A nanobody against a nucleotidyltransferase domain-containing protein

The starting design is a 113-residue nanobody with no settled place on its target: the prediction cannot position it with confidence. The target is a nucleotidyltransferase domain-containing protein, or possibly one domain of it.

Target sequence: MRVERVLREFVEECKKRFGENLVSVVLFGSRVKGYASEFSDYDVLIIAKDLPDIKERLDLVSSIEDKIFEKYRIKISSILLEPEEIFEPINPLLFGVLTGHKVLFGREKFNENLSKAKKWIDKMDPVYFEGGREWRIKDLI

Starting nanobody: QVQLQESGGGLVQPGGSLRLSCAASGTTVSSSNMGWYRQAPGKERELVASIFTYSSPYYAESVEGRFTISRDNVKNTLYLQMNSLKPEDTAMYYCRDYRSKSWGQGTQVTVSS

Here is the predicted structure of the unmutated complex.
Amino acid sequence: MRVERVLREFVEECKKRFGENLVSVVLFGSRVKGYASEFSDYDVLIIAKDLPDIKERLDLVSSIEDKIFEKYRIKISSILLEPEEIFEPINPLLFGVLTGHKVLFGREKFNENLSKAKKWIDKMDPVYFEGGREWRIKDLI
Amino acid sequence: QVQLQESGGGLVQPGGSLRLSCAASGTTVSSSNMGWYRQAPGKERELVASIFTYSSPYYAESVEGRFTISRDNVKNTLYLQMNSLKPEDTAMYYCRDYRSKSWGQGTQVTVSS
């Protein structure tokens, strides 16, 4: 499958960039949930440690995204966050990811981080709204 | 507390070379994600190069092939080797530790004929 090979190459570029600081790479959004068009981006969450400020992260990921686009004409839209910016405290982006995702790299560490966040999820009992539907987050973990 | 001190700047002719140093205390350079930045007069500070633990460095397109970021673990120092310098490389250069978000005070590089 061409797309699976492309996503594996994207993960390899992330490994080159972030090394041991790369925690997880997660596909989410319309391409996983089944409502993508042929023109939809592939939405990817990249979790890595000890990153520069948000504005400087665009340069780190856009060079990888551009390389993939020029080679394969596949558009990847990535978000680059530290574990502390999505798991503790929990970022609402995580809720959207949990409603449909595929872990491309670092599944064990992704699940470990979710386990650490579980006490907060149980205590807050957060609700997520997407596409006219209400999700109770604790039902997804 | 992390403290960073840059040195090695100066006046150099086009085509020349300089090596910048960033001496660190309060952190171990060999295990730190760090970067070099620069700010030219009237411009925003921009990322020049980053080094991540056990990975290949990142370089801005404008300096790729001319600059090299490296570490000296014995001296606990981050370096930026700058070759083939151009007038547009003229700027104040800063190092940064990403975990602590600390900056150094900067060292001036001026490339002029």

All structures and outcomes here are computed, not measured, and each effect reflects how favorable a predicted interface looks. Residues are numbered sequentially along each chain, without an antibody scheme. Substitutions are always in the binder, and each mutant is built on and compared with the current lead, initially the starting design.

The first mutant carries N33R in CDR1, and its complex with the target is predicted to bind less tightly than the lead's. Neither the asparagine nor the longer, positive arginine yields a reliable pose, so contacts cannot explain the drop.

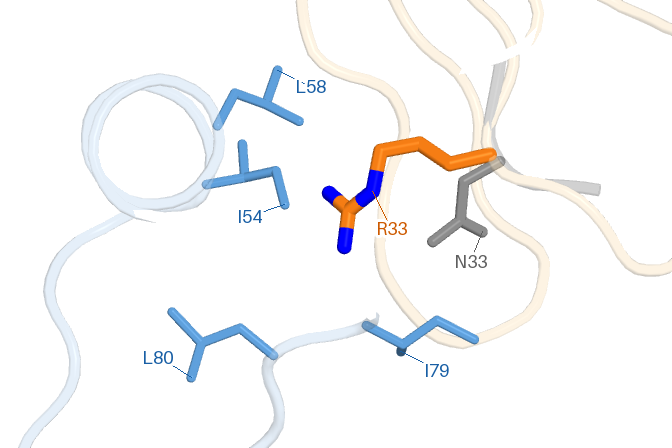
N33R near target I54, L58, I79 and L80, with the old binder laid onto the new pose, the old side chain gray, the new one orange and target residues blue. Throughout, dashed lines are the polar contacts of just the one model drawn; the description keeps to bonds found in a majority of the models.

With F52M, T53K and S55Q together in CDR2, predicted binding goes down. The binder's placement remains uncertain, and no single substitution can be blamed.

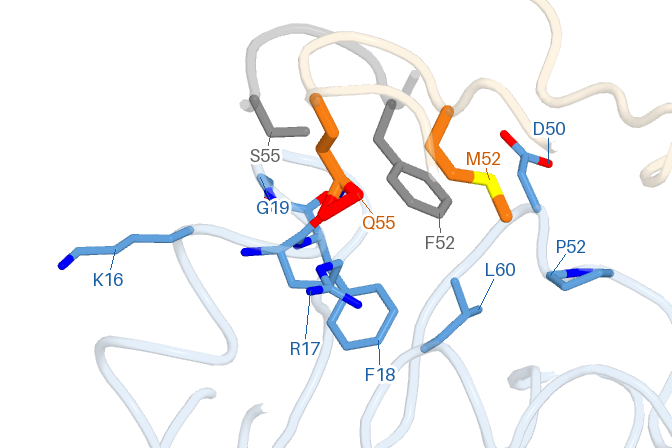
S55Q and F52M, with target K16 to G19, D50, P52 and L60.

The computed affinity of the F52D mutant comes out behind the lead's. An aromatic ring gives way to a small acid, but there is no trustworthy interface in which to read the effect.

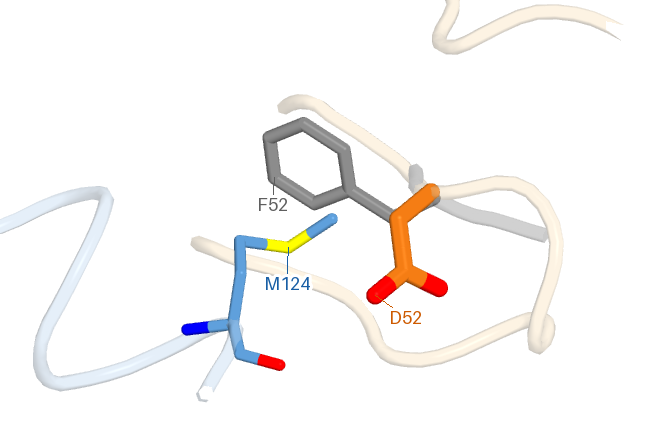
F52D near target M124, with the old binder laid onto the new pose.

Carrying T53N, S55G and S56E in CDR2, the nanobody is predicted to be a far stronger binder, and it now has a defined pose. Binder N53 and E56 form backbone-to-backbone hydrogen bonds with target E20 and K16, respectively. E56 also rests against K16, while G55 just grazes target K16, R17 and G19. Glycine's flexibility may let the loop fit where a target helix ends, though the three substitutions cannot be separated. This mutant becomes the current lead.

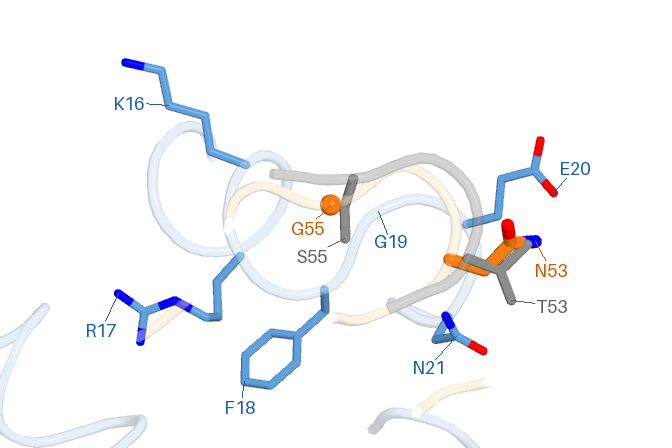
T53N and S55G, with target residues K16 through N21.

The Y58A mutant, altered in CDR2, is predicted to bind far less tightly than this lead. The tyrosine lies across target R17, D59, L60 and S63, whereas alanine reaches only R17, and binder N53 loses its backbone bond to target E20. A broad ring probably bridges these helical residues and steadies the loop.

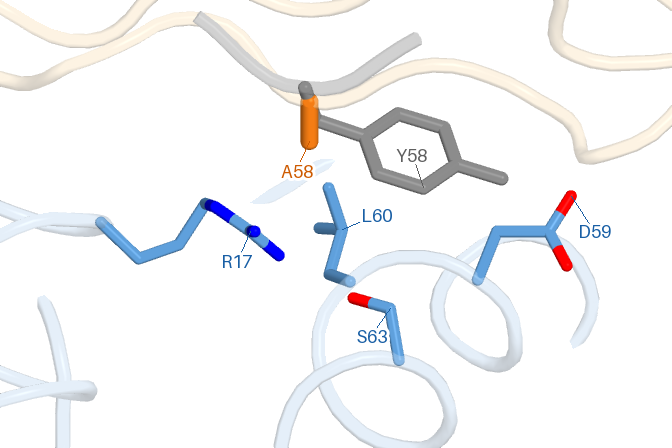
Y58A, with target R17, D59, L60 and S63.

With F52W, N53W and Y58H, expected binding falls sharply and the pose becomes unreliable. In the lead, binder F52 nestles among target F18, N21, L51 and L60, a largely hydrophobic patch. Two tryptophans may crowd this region, but the ring at 58 changes too, so the cause is unclear.

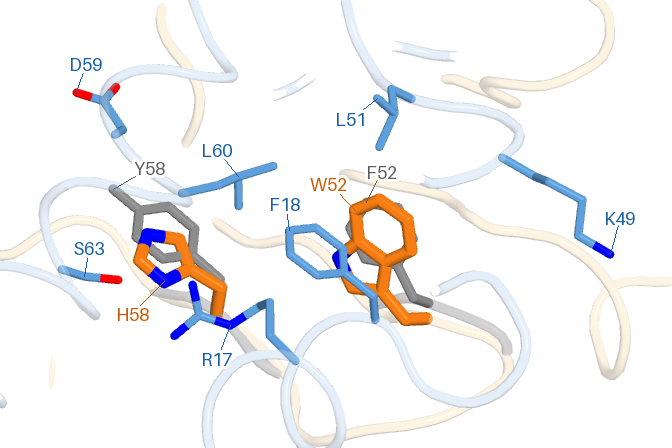
F52W and Y58H laid onto the earlier pose, with target residues including R17, F18, L51 and L60.

The predicted affinity of the mutant with N33S and Y54V (CDR2) comes out about even. Binder N33 hydrogen-bonds to target N21 and the backbone of K49 and D50, and also touches D50; serine keeps only the N21 bond. Valine leans on target E20 as tyrosine does. Elsewhere, binder F52 trades target N21 for R17 and P52, and binder Y98 reaches target D50, which may offset the losses. The lead is unchanged.

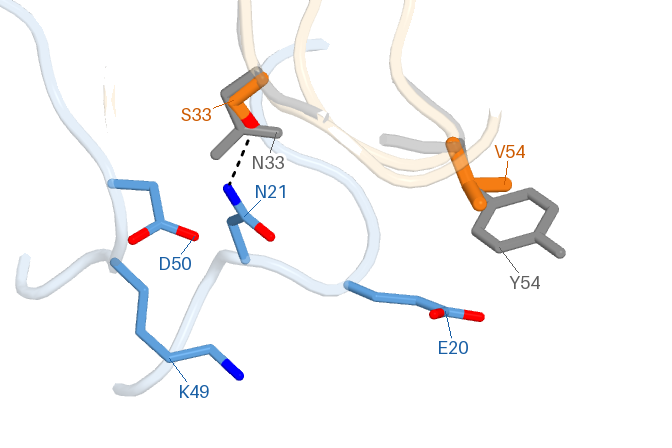
N33S and Y54V, with target E20, N21, K49 and D50.

Carrying N53A and the CDR3 substitution Y98F, the binder is expected to be weaker than the lead. Phenylalanine keeps the tyrosine's contacts with target L51 and P52, but A53 only skims target F18 to N21, without the backbone bond to E20. Since that bond uses no side-chain atoms, its loss suggests a shifted loop. The missing hydroxyl at 98 could also contribute.

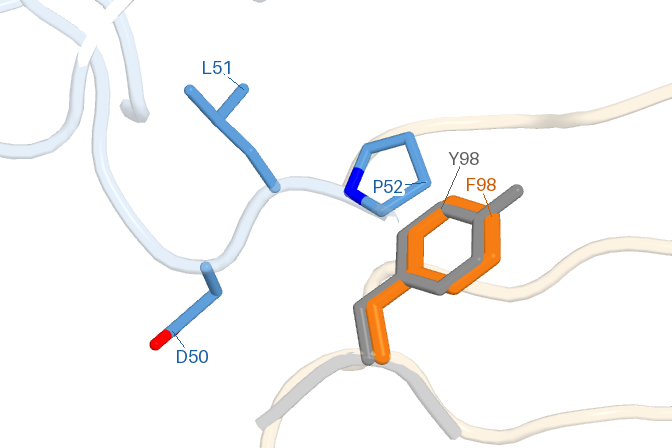
Y98F, with target D50, L51 and P52.

The complex with F52M alone is predicted to be far less tight. Of phenylalanine's four target partners, F18, N21, L51 and L60, methionine retains only F18. Being hydrophobic is apparently not enough: the patch seems to suit a flat, rigid ring of phenylalanine's size.

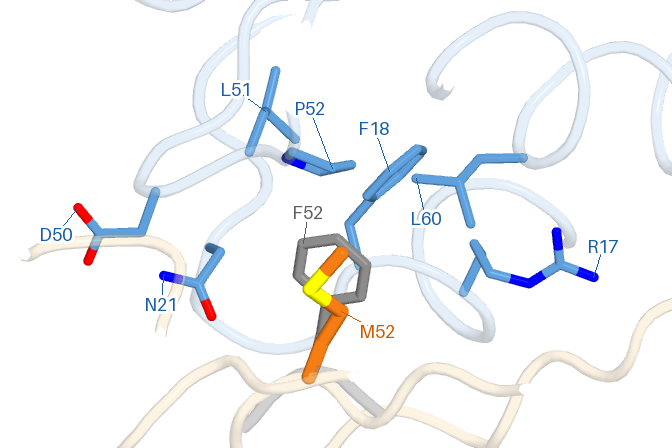
F52M, with target residues including F18, N21, L51 and L60.

When F52M is combined with Y58H and the CDR3 substitution R99K, predicted binding drops steeply. M52 touches only target F18 and L60, H58 no longer reaches target S63, and K99 meets target D50 as the arginine does. The binder also loses N53's backbone bond and two framework contacts, E44's salt bridge to target K55 and L47's contact with target E56. F52M is costly by itself, so the share of the other two is unknown.

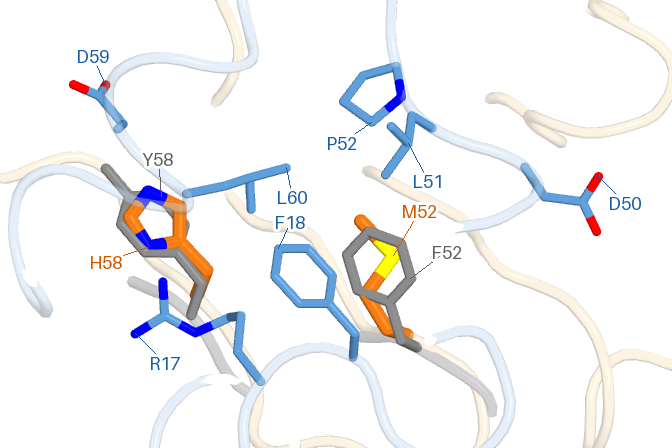
F52M and Y58H, with target residues including R17, F18, D59 and L60.

The modelled affinity of the Y58R mutant falls far behind the lead's. Arginine touches target D59 and hydrogen-bonds to its backbone, but gives up L60 and S63 and brings a positive charge close to target R17. Binder F52 and Y54 pick up new contacts, yet F52 leaves target F18, and binder N33 loses its bonds to target N21 and K49. Repulsion and the missing ring plausibly unsettle the interface together.

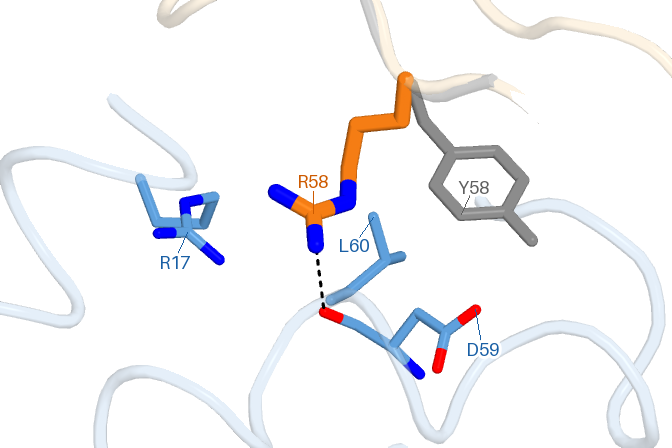
Y58R, with target R17, D59 and L60 and the old binder laid onto the new pose.

Carrying E56Y, the nanobody is predicted to be a far weaker binder. Tyrosine keeps both the backbone bond and the contact with target K16, so the contacts do not explain this. One possibility is that glutamate's negative charge complements target K16 and R17 even without a salt bridge.

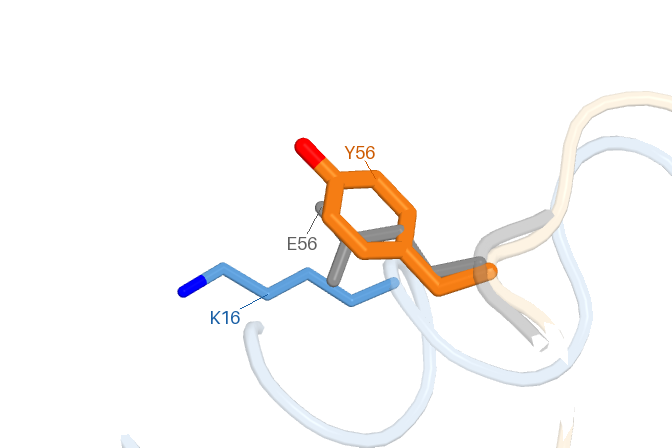
E56Y, with target K16.

The Y54N mutant is predicted to bind the target far less tightly. Instead of lying against target E20, asparagine touches G19 and hydrogen-bonds to the backbone of K16. New contacts appear at binder F52, N53 and Y98, but F52 again leaves target F18, and binder N33 loses its bonds to target N21 and K49. The short polar side chain may draw the loop out of position, showing that an added hydrogen bond need not be a net gain.

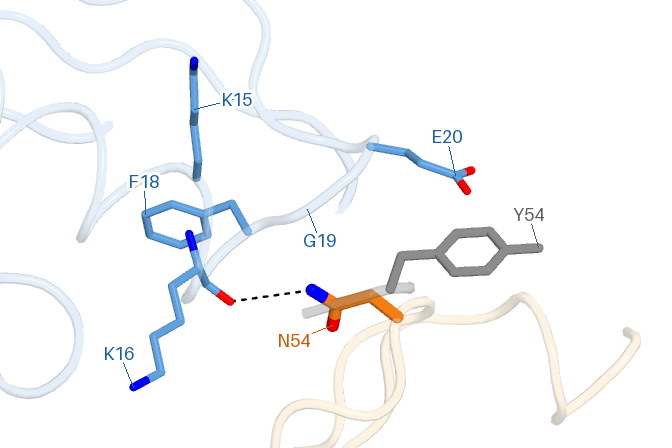
Y54N, with target K15, K16, F18, G19 and E20.

With F52Y and Y98S, computed binding goes far down and no dependable pose remains. The pair adds a hydroxyl at the hydrophobic patch around target F18 and removes the ring covering target L51 and P52. Either could be responsible.

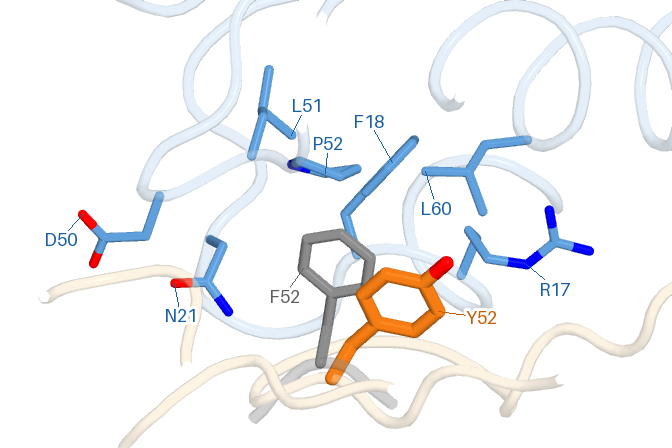
F52Y laid onto the earlier pose, with target residues including F18, N21, L51 and L60.

The expected affinity of the mutant with N33D and the CDR3 substitution R96T comes out far behind, and its placement is uncertain. Aspartate would put a negative charge beside target D50, while threonine cannot make R96's salt bridge to target D53. Both plausibly suit this acidic loop poorly, though neither is tested alone.

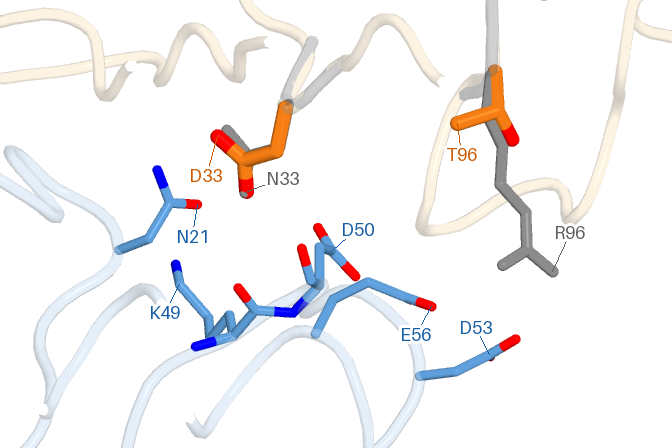
N33D and R96T laid onto the earlier pose, with target N21, K49, D50, D53 and E56.

Carrying Y98H alone, the binder is predicted to be much weaker, and it cannot be placed reliably. Histidine is smaller and more polar than tyrosine, so it probably makes a poor cover for the nonpolar target residues L51 and P52.

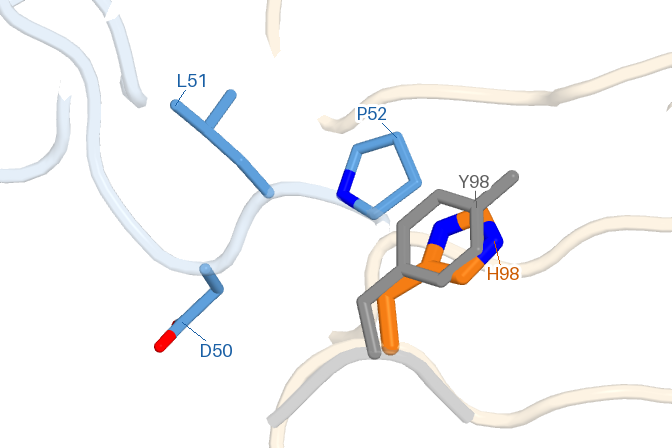
Y98H laid onto the earlier pose, with target D50, L51 and P52.

The complex carrying Y54R and Y58W is predicted to bind more tightly than the lead's. R54 keeps the contact with target E20 and adds a salt bridge to it. W58 spans target R17, D59 and L60 and, although it no longer touches S63, gains a hydrogen bond to the D59 backbone. Charge pairing and a broad ring are both plausible contributors, and neither can take sole credit. This mutant becomes the current lead.

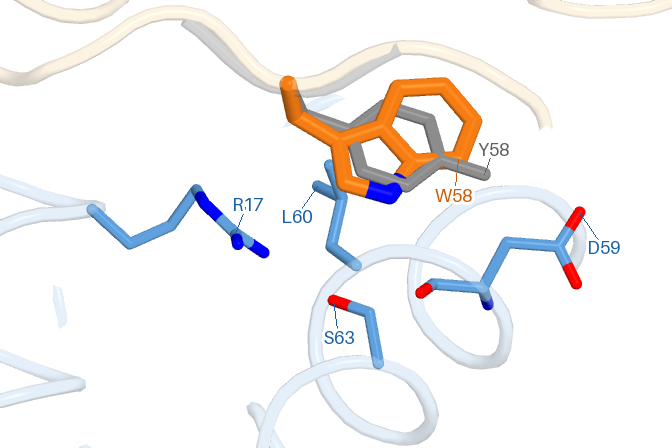
Y58W, with target R17, D59, L60 and S63.

With N33A added, predicted binding goes up. Alanine gives up the hydrogen bonds to target N21, K49 and D50 and simply rests against D50. Meanwhile binder N53 gains contact with target E20 and a backbone hydrogen bond to N21, and binder Y98 reaches target D50. A small side chain may let its neighbors settle closer, and the substitution is kept.

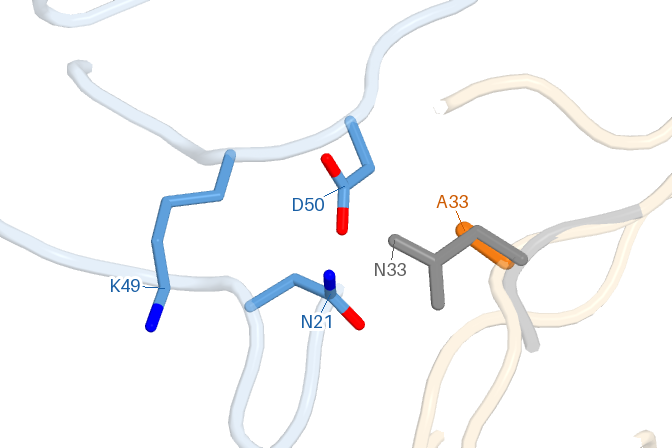
N33A, with target N21, K49 and D50.

This last mutant is the best design overall, with a confidently modelled interface and far stronger predicted binding than the start. It carries N33A, T53N, Y54R, S55G, S56E and Y58W.

Final nanobody: QVQLQESGGGLVQPGGSLRLSCAASGTTVSSSAMGWYRQAPGKERELVASIFNRGEPWYAESVEGRFTISRDNVKNTLYLQMNSLKPEDTAMYYCRDYRSKSWGQGTQVTVSS

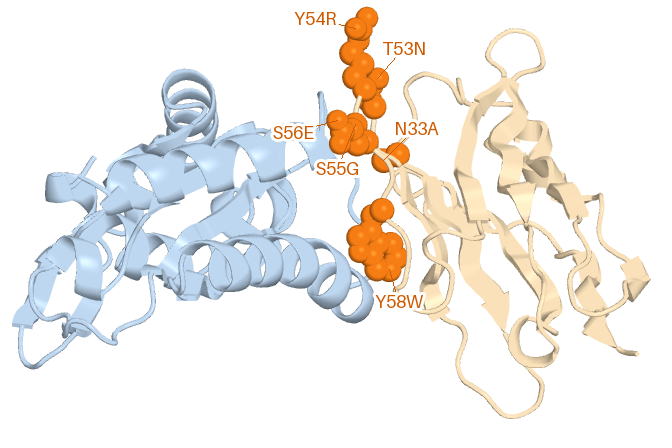
The final complex, with the target pale blue, the binder pale orange and side chains that differ from the start as orange spheres.

Against this target, the predictions favor an interface built on three binder rings: phenylalanine at 52 among target F18, N21, L51 and L60, tryptophan or tyrosine at 58 across target R17, D59 and L60, and tyrosine at 98 over target D50 to P52. They favor a CDR2 with N53, G55 and E56, whose backbone pairs with target K16 and E20. Arginine at 54 lies against target E20, although its salt bridge is absent from the final model.

Along the target's acidic loop, the favored design has a small, neutral alanine at 33, R96 paired with target D53, and R99 beside target D50. Framework Y37 and L47 meet target E56, and framework E44 pairs with target K55, though none of these three is varied. The predictions disfavor methionine at 52, asparagine at 54, tyrosine at 56, alanine or arginine at 58 and histidine at 98. On less direct evidence, they also argue against a charged residue at 33.